# Minibinder design review: ribosomal protein uS9

Target, small ribosomal subunit protein uS9: MTQQQYYYGTGRRKTAIARVRVYNTPGGSTVNGRPIDEVFTVGAWLRQAISPLQVTDLADKVTVVAKTHGGGTAGQAGAFAHGLARALVVMDENYRKPLRAAGLMTRDPRMKESKKYGLKRARKAPQYTKR

Starting binder, 74 residues: PSNEELFEEFETRAKYIAGQEPPQIVLRLVREEMAKLLAEHPEAYEAYAEEIRLLYEDIKANVADHLAELAAQQ

Predicted starting complex, target first:
């Protein structure tokens, strides 16, 4: 059995998490072992989830396999889209610009950096969590 | 380069490692990239410490899944 290489990405939306693999061979998309259109049954969720493939014109050129958990299905669709976009950028950096223009690369690093009050740490200030 | 650009370069390399290297060595290679970022750009590392931690945890889960998949194919 040979190991198959892929391009890996992760996405988070609220409490939803998606770990996404992109294989550079034609195929369908699956989430948690099921076809993506059986997981994201609301049309808006499915359109959001596949938008990175549409923006890059890769829907008929790659296979996407993802695992999601946490949050609700709408959040998982967003997490999936962001994880897929990041995996595509790993595959080819030229995809970064169109994916960013489509809003698929807009995760806010300052939001994660500052969520843990007192972890905004360019300077190691004492904990600010009092009061 | 900005702290954000340094983190994004690190993130891209870590994710490339996760998908392209044998799963048995991925975590070691990612830890090596983390150590390089910390040594060379400690302010970027600190600014993105929580995201680096979360990225490592996500890659670790993917490695575990990948190893389980390989074991199931024997």
């Amino acid at each position: 059995m040979t190991q198959q290489q892929y391009y890996y990405g992760t996405g988070r939306r609220k409490t939803a998490i998606a770990r996404v693999r992109v294989y550079n061979t034609p195929g369908g998309s699956t989430v948690n072992g099921r076809p993506i259109d059986e997981v994201f049954t609301v049309g808006a969720w499915l359109r959001q989830a596949i938008s990175p493939l549409q923006v890059t014109d890769l829907a008929d050129k790659v296979t996407v396999v993802a695992k999601t958990h946490g949050g609700g299905t709408a959040g998982q669709a967003g997490a999936f889209a962001h994880g897929l976009a990041r995996a595509l950028v790993v595959m080819d950096e030229n995809y970064r610009k169109p994916l960013r223009a489509a809003g698929l690369m807009t995760r806010d690093p300052r939001m994660k950096e500052s969520k843990k009050y007192g972890l905004k740490r360019a300077r190691k200030a004492p904990q600010y969590t009092k009061r | 380069p900005s702290n954000e650009e340094l983190f994004e370069e690190f993130e891209t390399r870590a994710k490339y490692i996760a998908g392209q290297e044998p799963p048995q060595i991925v975590l070691r290679l990612v830890r090596e990239e983390m150590a390089k970022l910390l040594a060379e750009h400690p302010e970027a590392y600190e600014a993105y410490a929580e995201e680096i931690r979360l990225l490592y945890e996500d890659i670790k889960a993917n490695v575990a899944d990948h190893l389980a998949e390989l074991a199931a194919q024997q």

The site spanned the target's N-terminal strand, neighbouring strands bearing R19, R21 and K67, and a helix bearing R86 and V90. Binder helix 1 lay against target Q5, Y6, Y8 and V90, while acidic residues on binder helix 3 paired with target R12, R19, R21, K67 and R107.

All structures and binding outcomes here are model predictions, and experiments might show otherwise.

## 1. E4N and A61L

With E4N and A61L introduced, the predicted verdict was essentially no change. Binder E4 had only grazed target P109, and asparagine found no steady partner. On helix 3, leucine rested against target R19 as alanine had, so its extra bulk reached nothing new. The starting binder remained the best design so far.

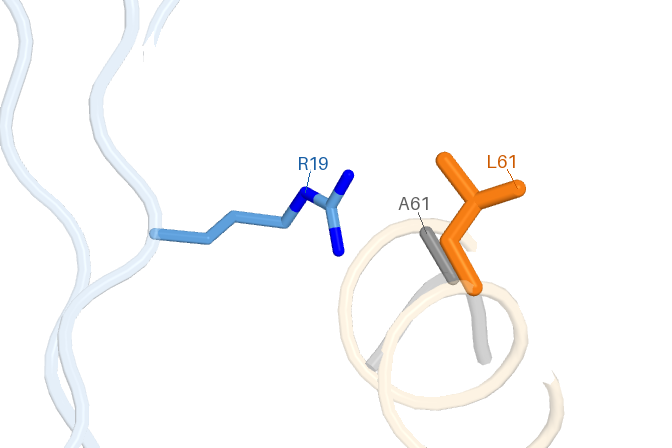
Binder swap A61L beside target R19, with the old side chain gray, the new one orange and target residues blue. Each close-up shows one of several predicted models, with close polar atoms joined by dashes; the discussion ignores those that don't recur across predictions.

## 2. E8Y and Q73E

E8Y with Q73E was a predicted loss for binding. On helix 1, binder E8 had lain just within reach of target R96 and R100, whereas tyrosine brushed V89 and R96. Binder position 73 skimmed target M1 either way. Removing a negative charge near arginines may have been the cost, though such faint contacts explained little. Neither swap was kept.

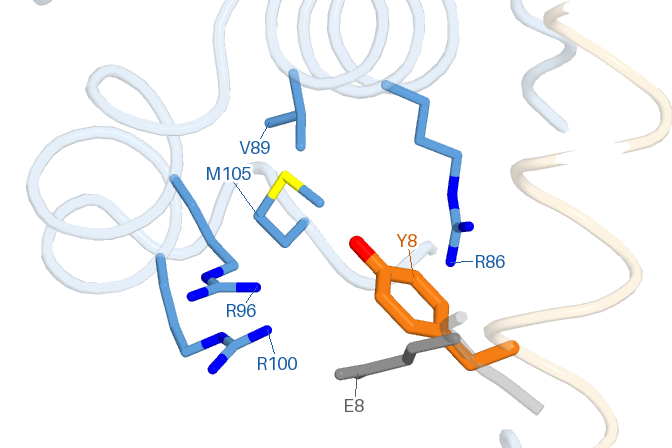
Binder swap E8Y among target R86, V89, R96 and R100.

## 3. A18L and E46P

A18L and E46P yielded a much looser binder in the prediction and were discarded. At the end of helix 1, leucine still touched target Y8 but lost alanine's backbone hydrogen bond to target Y6. Proline on helix 3 gave up glutamate's contact with target R121. The pose shifted, and binder D58 lost its salt bridge to target R12. Crowding by leucine or a helix disturbed by proline could each have been responsible.

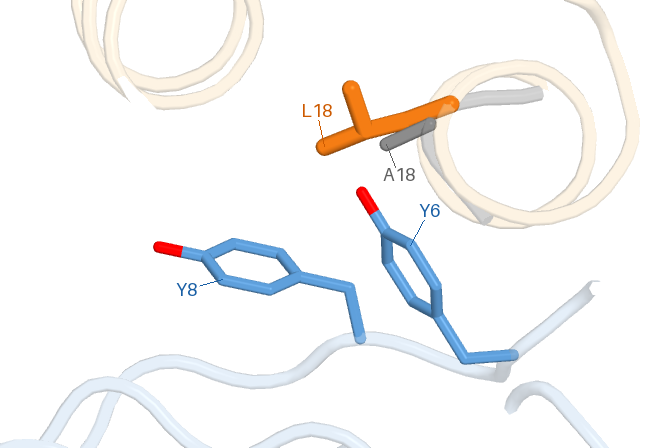
Binder swap A18L beside target Y6 and Y8.

## 4. F7L and L37F

The binder was next modified by F7L and L37F, and its predicted affinity rose. On helix 1, leucine lightly touched target R107, where phenylalanine had made no lasting contact. Position 37, on helix 2, stayed off the target. Better packing within the binder was possible, but the contacts offered little explanation. This became the best design so far.

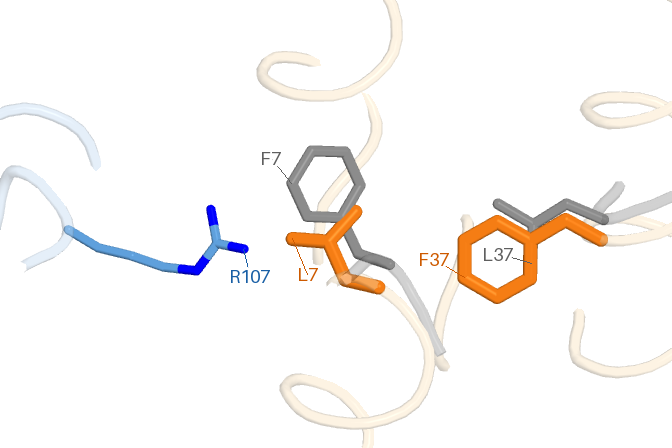
Binder swaps F7L and L37F, with target R107.

## 5. A14S and H66E

Once A14S and H66E were introduced, the modelled interaction strengthened. On helix 3, glutamate preserved histidine's hydrogen bond to target Y6 and added one to target Q3. Binder N3 also gained a hydrogen bond to target E113, while position 14 on helix 1 had no steady partner before or after. The wider polar network may have helped, though neither swap was tested alone. Both were carried forward.

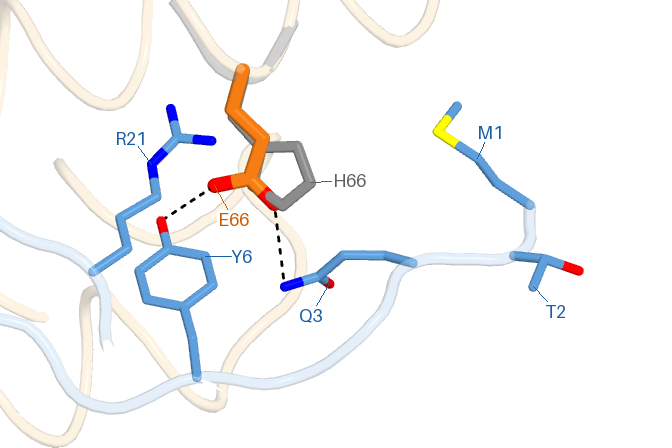
Binder swap H66E near target Q3, Y6 and R21.

## 6. E51G and D58E

For E51G and D58E, both on helix 3, the computed call was sharply down. Glycine removed binder E51's salt bridge to target R107 and may have loosened the helix. The longer acid at 58 retained its bridge to target R12 and added a hydrogen bond to T10. Elsewhere, binder E8 lost a bridge to target R100 as helix 1 moved against target M111. The local contacts pointed more toward E51G, without proving it. The pair was dropped.

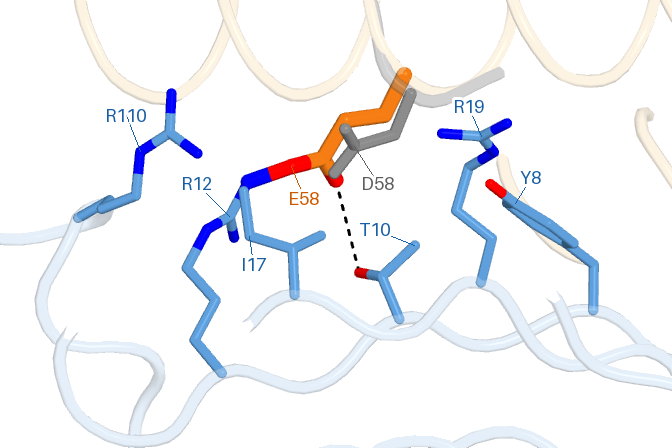
Binder swap D58E among target Y8, T10, R12 and R19.

## 7. E8D and P22A

With E8D and P22A in place, predicted binding was about the same. Binder E8 by now formed salt bridges with target R96, R100 and R107; aspartate held these and also reached R86. Alanine in the loop lost only proline's glancing contact with target Q3. The arginine cluster appeared to accept either length of acid. The best design so far stood.

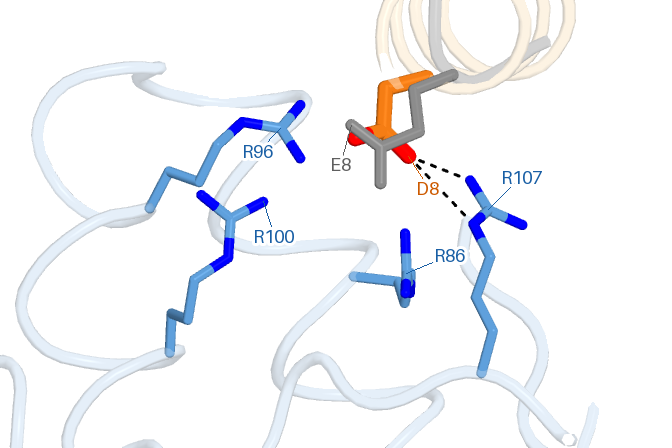
Binder swap E8D facing target R86, R96, R100 and R107.

## 8. K15G and L38K

K15G with L38K was a predicted gain for binding. On helix 1, binder K15 had leaned on target Y8 and V90, but held its positive charge close to target R86. Glycine surrendered most of that packing and removed the like charge, and binder E11 gained a salt bridge to R86. Relief of repulsion was a plausible cause, although L38K on helix 2, which made no steady target contact, could also have contributed. This became the best design so far.

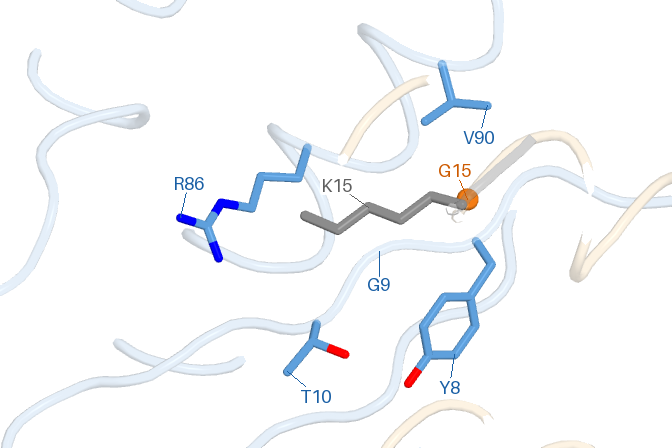
Binder swap K15G near target Y8, R86 and V90.

## 9. D58N and E66H

D58N and E66H gave a binder predicted to be roughly equivalent to the best design so far, and were not adopted. Asparagine traded binder D58's salt bridge to target R12 for hydrogen bonds to target R19 and, through the backbone, Y8. Histidine at 66 bonded to target Y6 just as glutamate did. Unless the swaps offset each other, neither position strictly needed its charge, which also left the credit for design 5 uncertain.

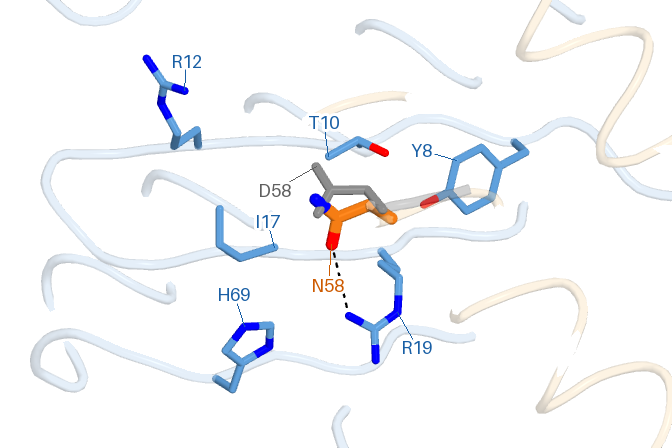
Binder swap D58N among target Y8, T10, R12 and R19.

## 10. N3H and E8N

After helix 1 was modified by N3H and E8N, predicted affinity fell steeply. Histidine lost binder N3's hydrogen bond to target E113. Asparagine at 8 lost the salt bridges to target R96 and R100 and only skimmed R86, M105 and T106. Together with designs 2 and 7, this suggested that binder position 8 needed a negative charge, though N3H might have shared the blame. Neither swap was retained.

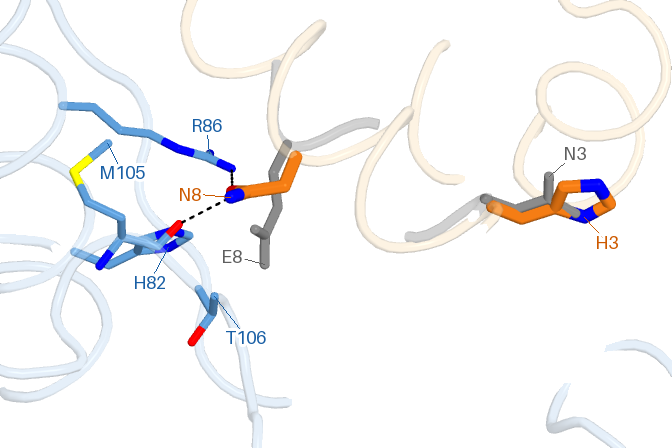
Binder swaps E8N and N3H with target H82, R86, M105 and T106, the old binder laid onto the new pose.

## 11. N3P and T12D

Once N3P and T12D were introduced, the modelled interaction stayed much as it was. Proline also lost the bond to target E113, which strengthened the case against E8N in design 10. On helix 1, binder T12 had touched target V90 and hydrogen-bonded to R96. Aspartate instead formed salt bridges with target R86 and R96 but sat near E93, so attraction and repulsion may have cancelled. The swaps were left behind.

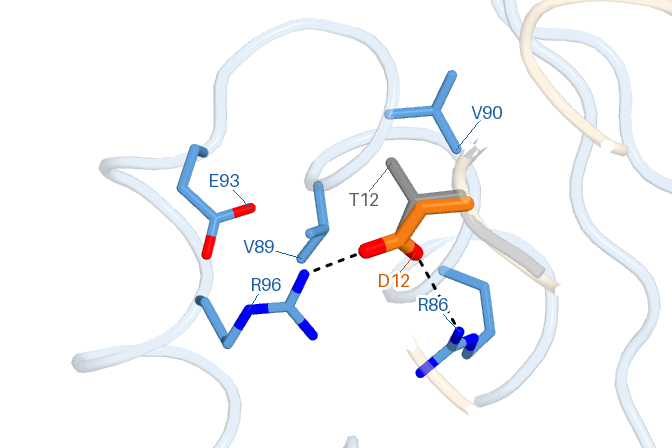
Binder swap T12D among target R86, V90, E93 and R96.

## 12. L7Q and G19N

For L7Q and G19N, the computed call was steeply down, and the pair was rejected. No reliable pose emerged, so new contacts could not be read. Binder L7 had rested against target R107, and binder G19 had made a backbone-to-backbone hydrogen bond with target Y6. A side chain at 19 might have obstructed that close approach, or glutamine might have replaced leucine's nonpolar surface poorly.

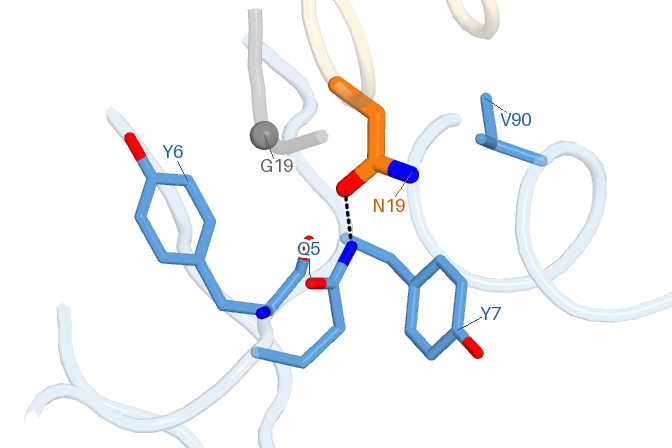
Binder swap G19N near target Q5, Y6, Y7 and V90.

## 13. L7A and A18K

With L7A and A18K, the predicted verdict was weaker binding. Alanine at 7 scarcely reached target R107, and binder E11 lost its salt bridge to that arginine. Lysine at 18 still touched target Y8 and hydrogen-bonded to Y6, but alanine's backbone bond was gone, as in design 3. Both larger residues tried at 18 thus accompanied losses, hinting at limited room, though neither was isolated. These swaps were set aside.

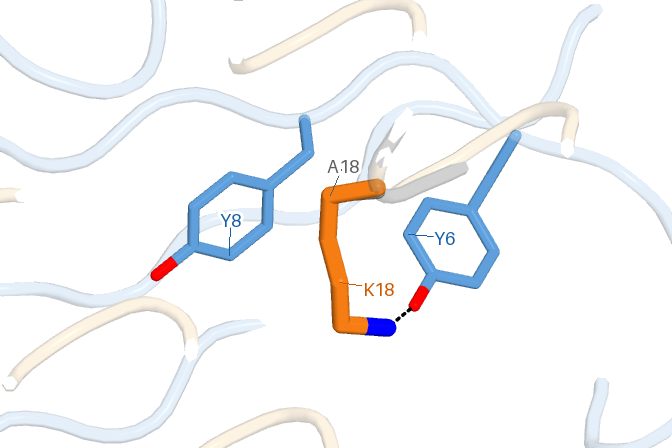
Binder swap A18K beside target Y6 and Y8.

## 14. L54D and N62H

L54D with N62H, both on helix 3, was a predicted loss for binding. Aspartate lay against target R12 as leucine had, without forming a salt bridge. Histidine kept binder N62's hydrogen bond to target Y6 but merely touched R21, to which asparagine had also bonded. Binder D58 and A61 lost contact with target R19, suggesting a less snug helix. Neither swap went forward.

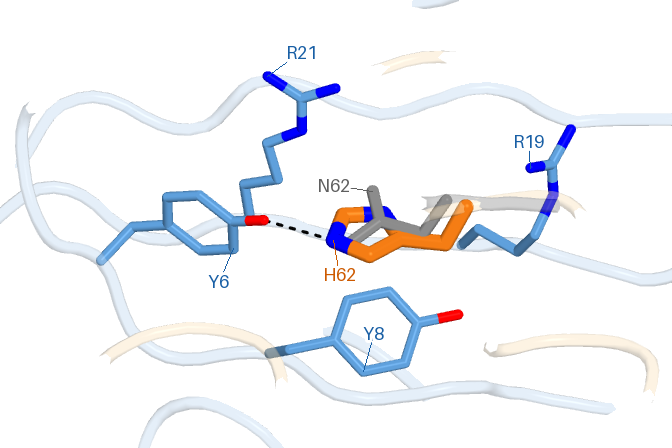
Binder swap N62H among target Y6, Y8, R19 and R21.

## 15. E11A and P23G

E11A and P23G yielded a binder of about equal predicted affinity. Alanine on helix 1 gave up salt bridges to target R86 and R107, although it still touched R86. In the loop, glycine replaced proline's packing against target Q3 with a backbone hydrogen bond. Binder E8 switched from target R96 to R86, perhaps covering for the missing acid. The best design so far was unchanged.

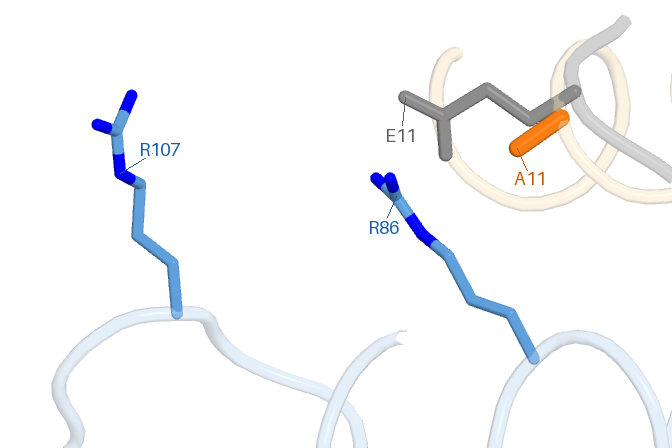
Binder swap E11A facing target R86 and R107.

## 16. Q20N and D58W

When the binder was modified by Q20N and D58W, predicted affinity dropped sharply and no pose could be trusted. Binder Q20 had hydrogen-bonded to target Q5 and the backbone of Y6, which a shorter amide might not reach. Binder D58 had nestled among target T10, R12 and R19, where tryptophan was probably too bulky. Either swap could have sufficed, and both were discarded.

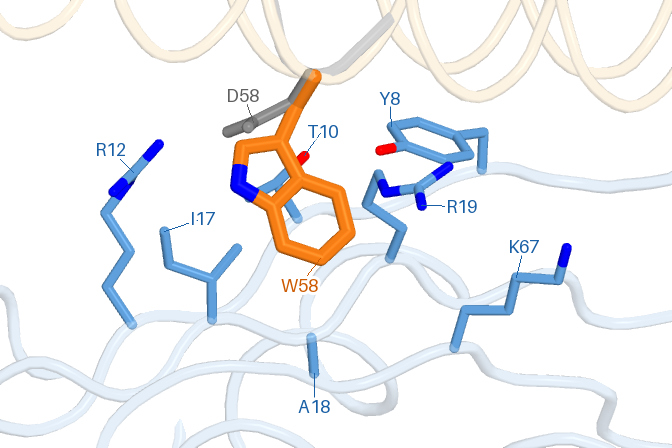
Binder swap D58W among target T10, R12 and R19, with the variant laid onto the earlier design's pose.

## The resulting binder

Design 8 was the best overall, carrying F7L, A14S, K15G, L37F, L38K and H66E. It was predicted to bind far better than the start, with a confidently modelled interface.

Final sequence: PSNEELLEEFETRSGYIAGQEPPQIVLRLVREEMAKFKAEHPEAYEAYAEEIRLLYEDIKANVADELAELAAQQ

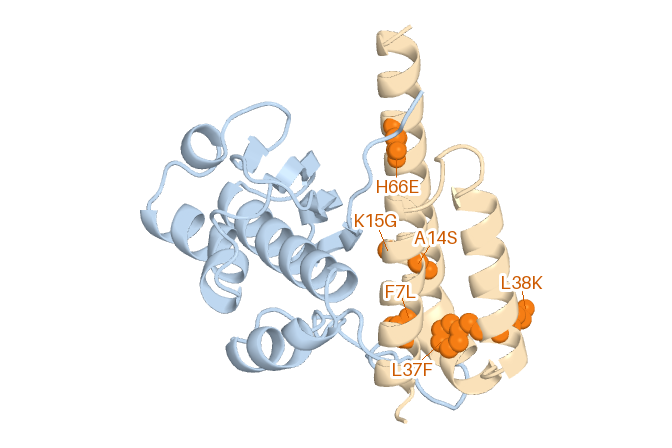
The final complex, with the target pale blue, the binder pale orange and side chains that differ from the start as orange spheres.

## What this target wants

Because every swap came paired, these preferences remain inferences. On binder helix 1, the predictions favored an acid at 8 facing target R96 and R100, leucine at 7 against target R107, and glycine over lysine at 15 near target R86. The acid at 11 appeared dispensable. Small binder residues A18 and G19, followed by Q20, held the target's Q5 to Y8 stretch, and every design that altered them fared worse.

On binder helix 3, the predictions favored keeping E51 against target R107, L54 against target R12, and a compact polar residue, aspartate or asparagine, at 58. Binder N62 bridged target Y6 and R21, and either glutamate or histidine at 66 bonded to target Y6. Binder D65 and E69 paired with target R19, K67 and R21 but were never varied.

The predictions argued against positive charge beside the target's arginine cluster, a neutral residue at binder position 8, added bulk at 18, 19 or 58, and glycine at 51 or proline at 46. Extra salt bridges alone did not reliably improve predicted binding.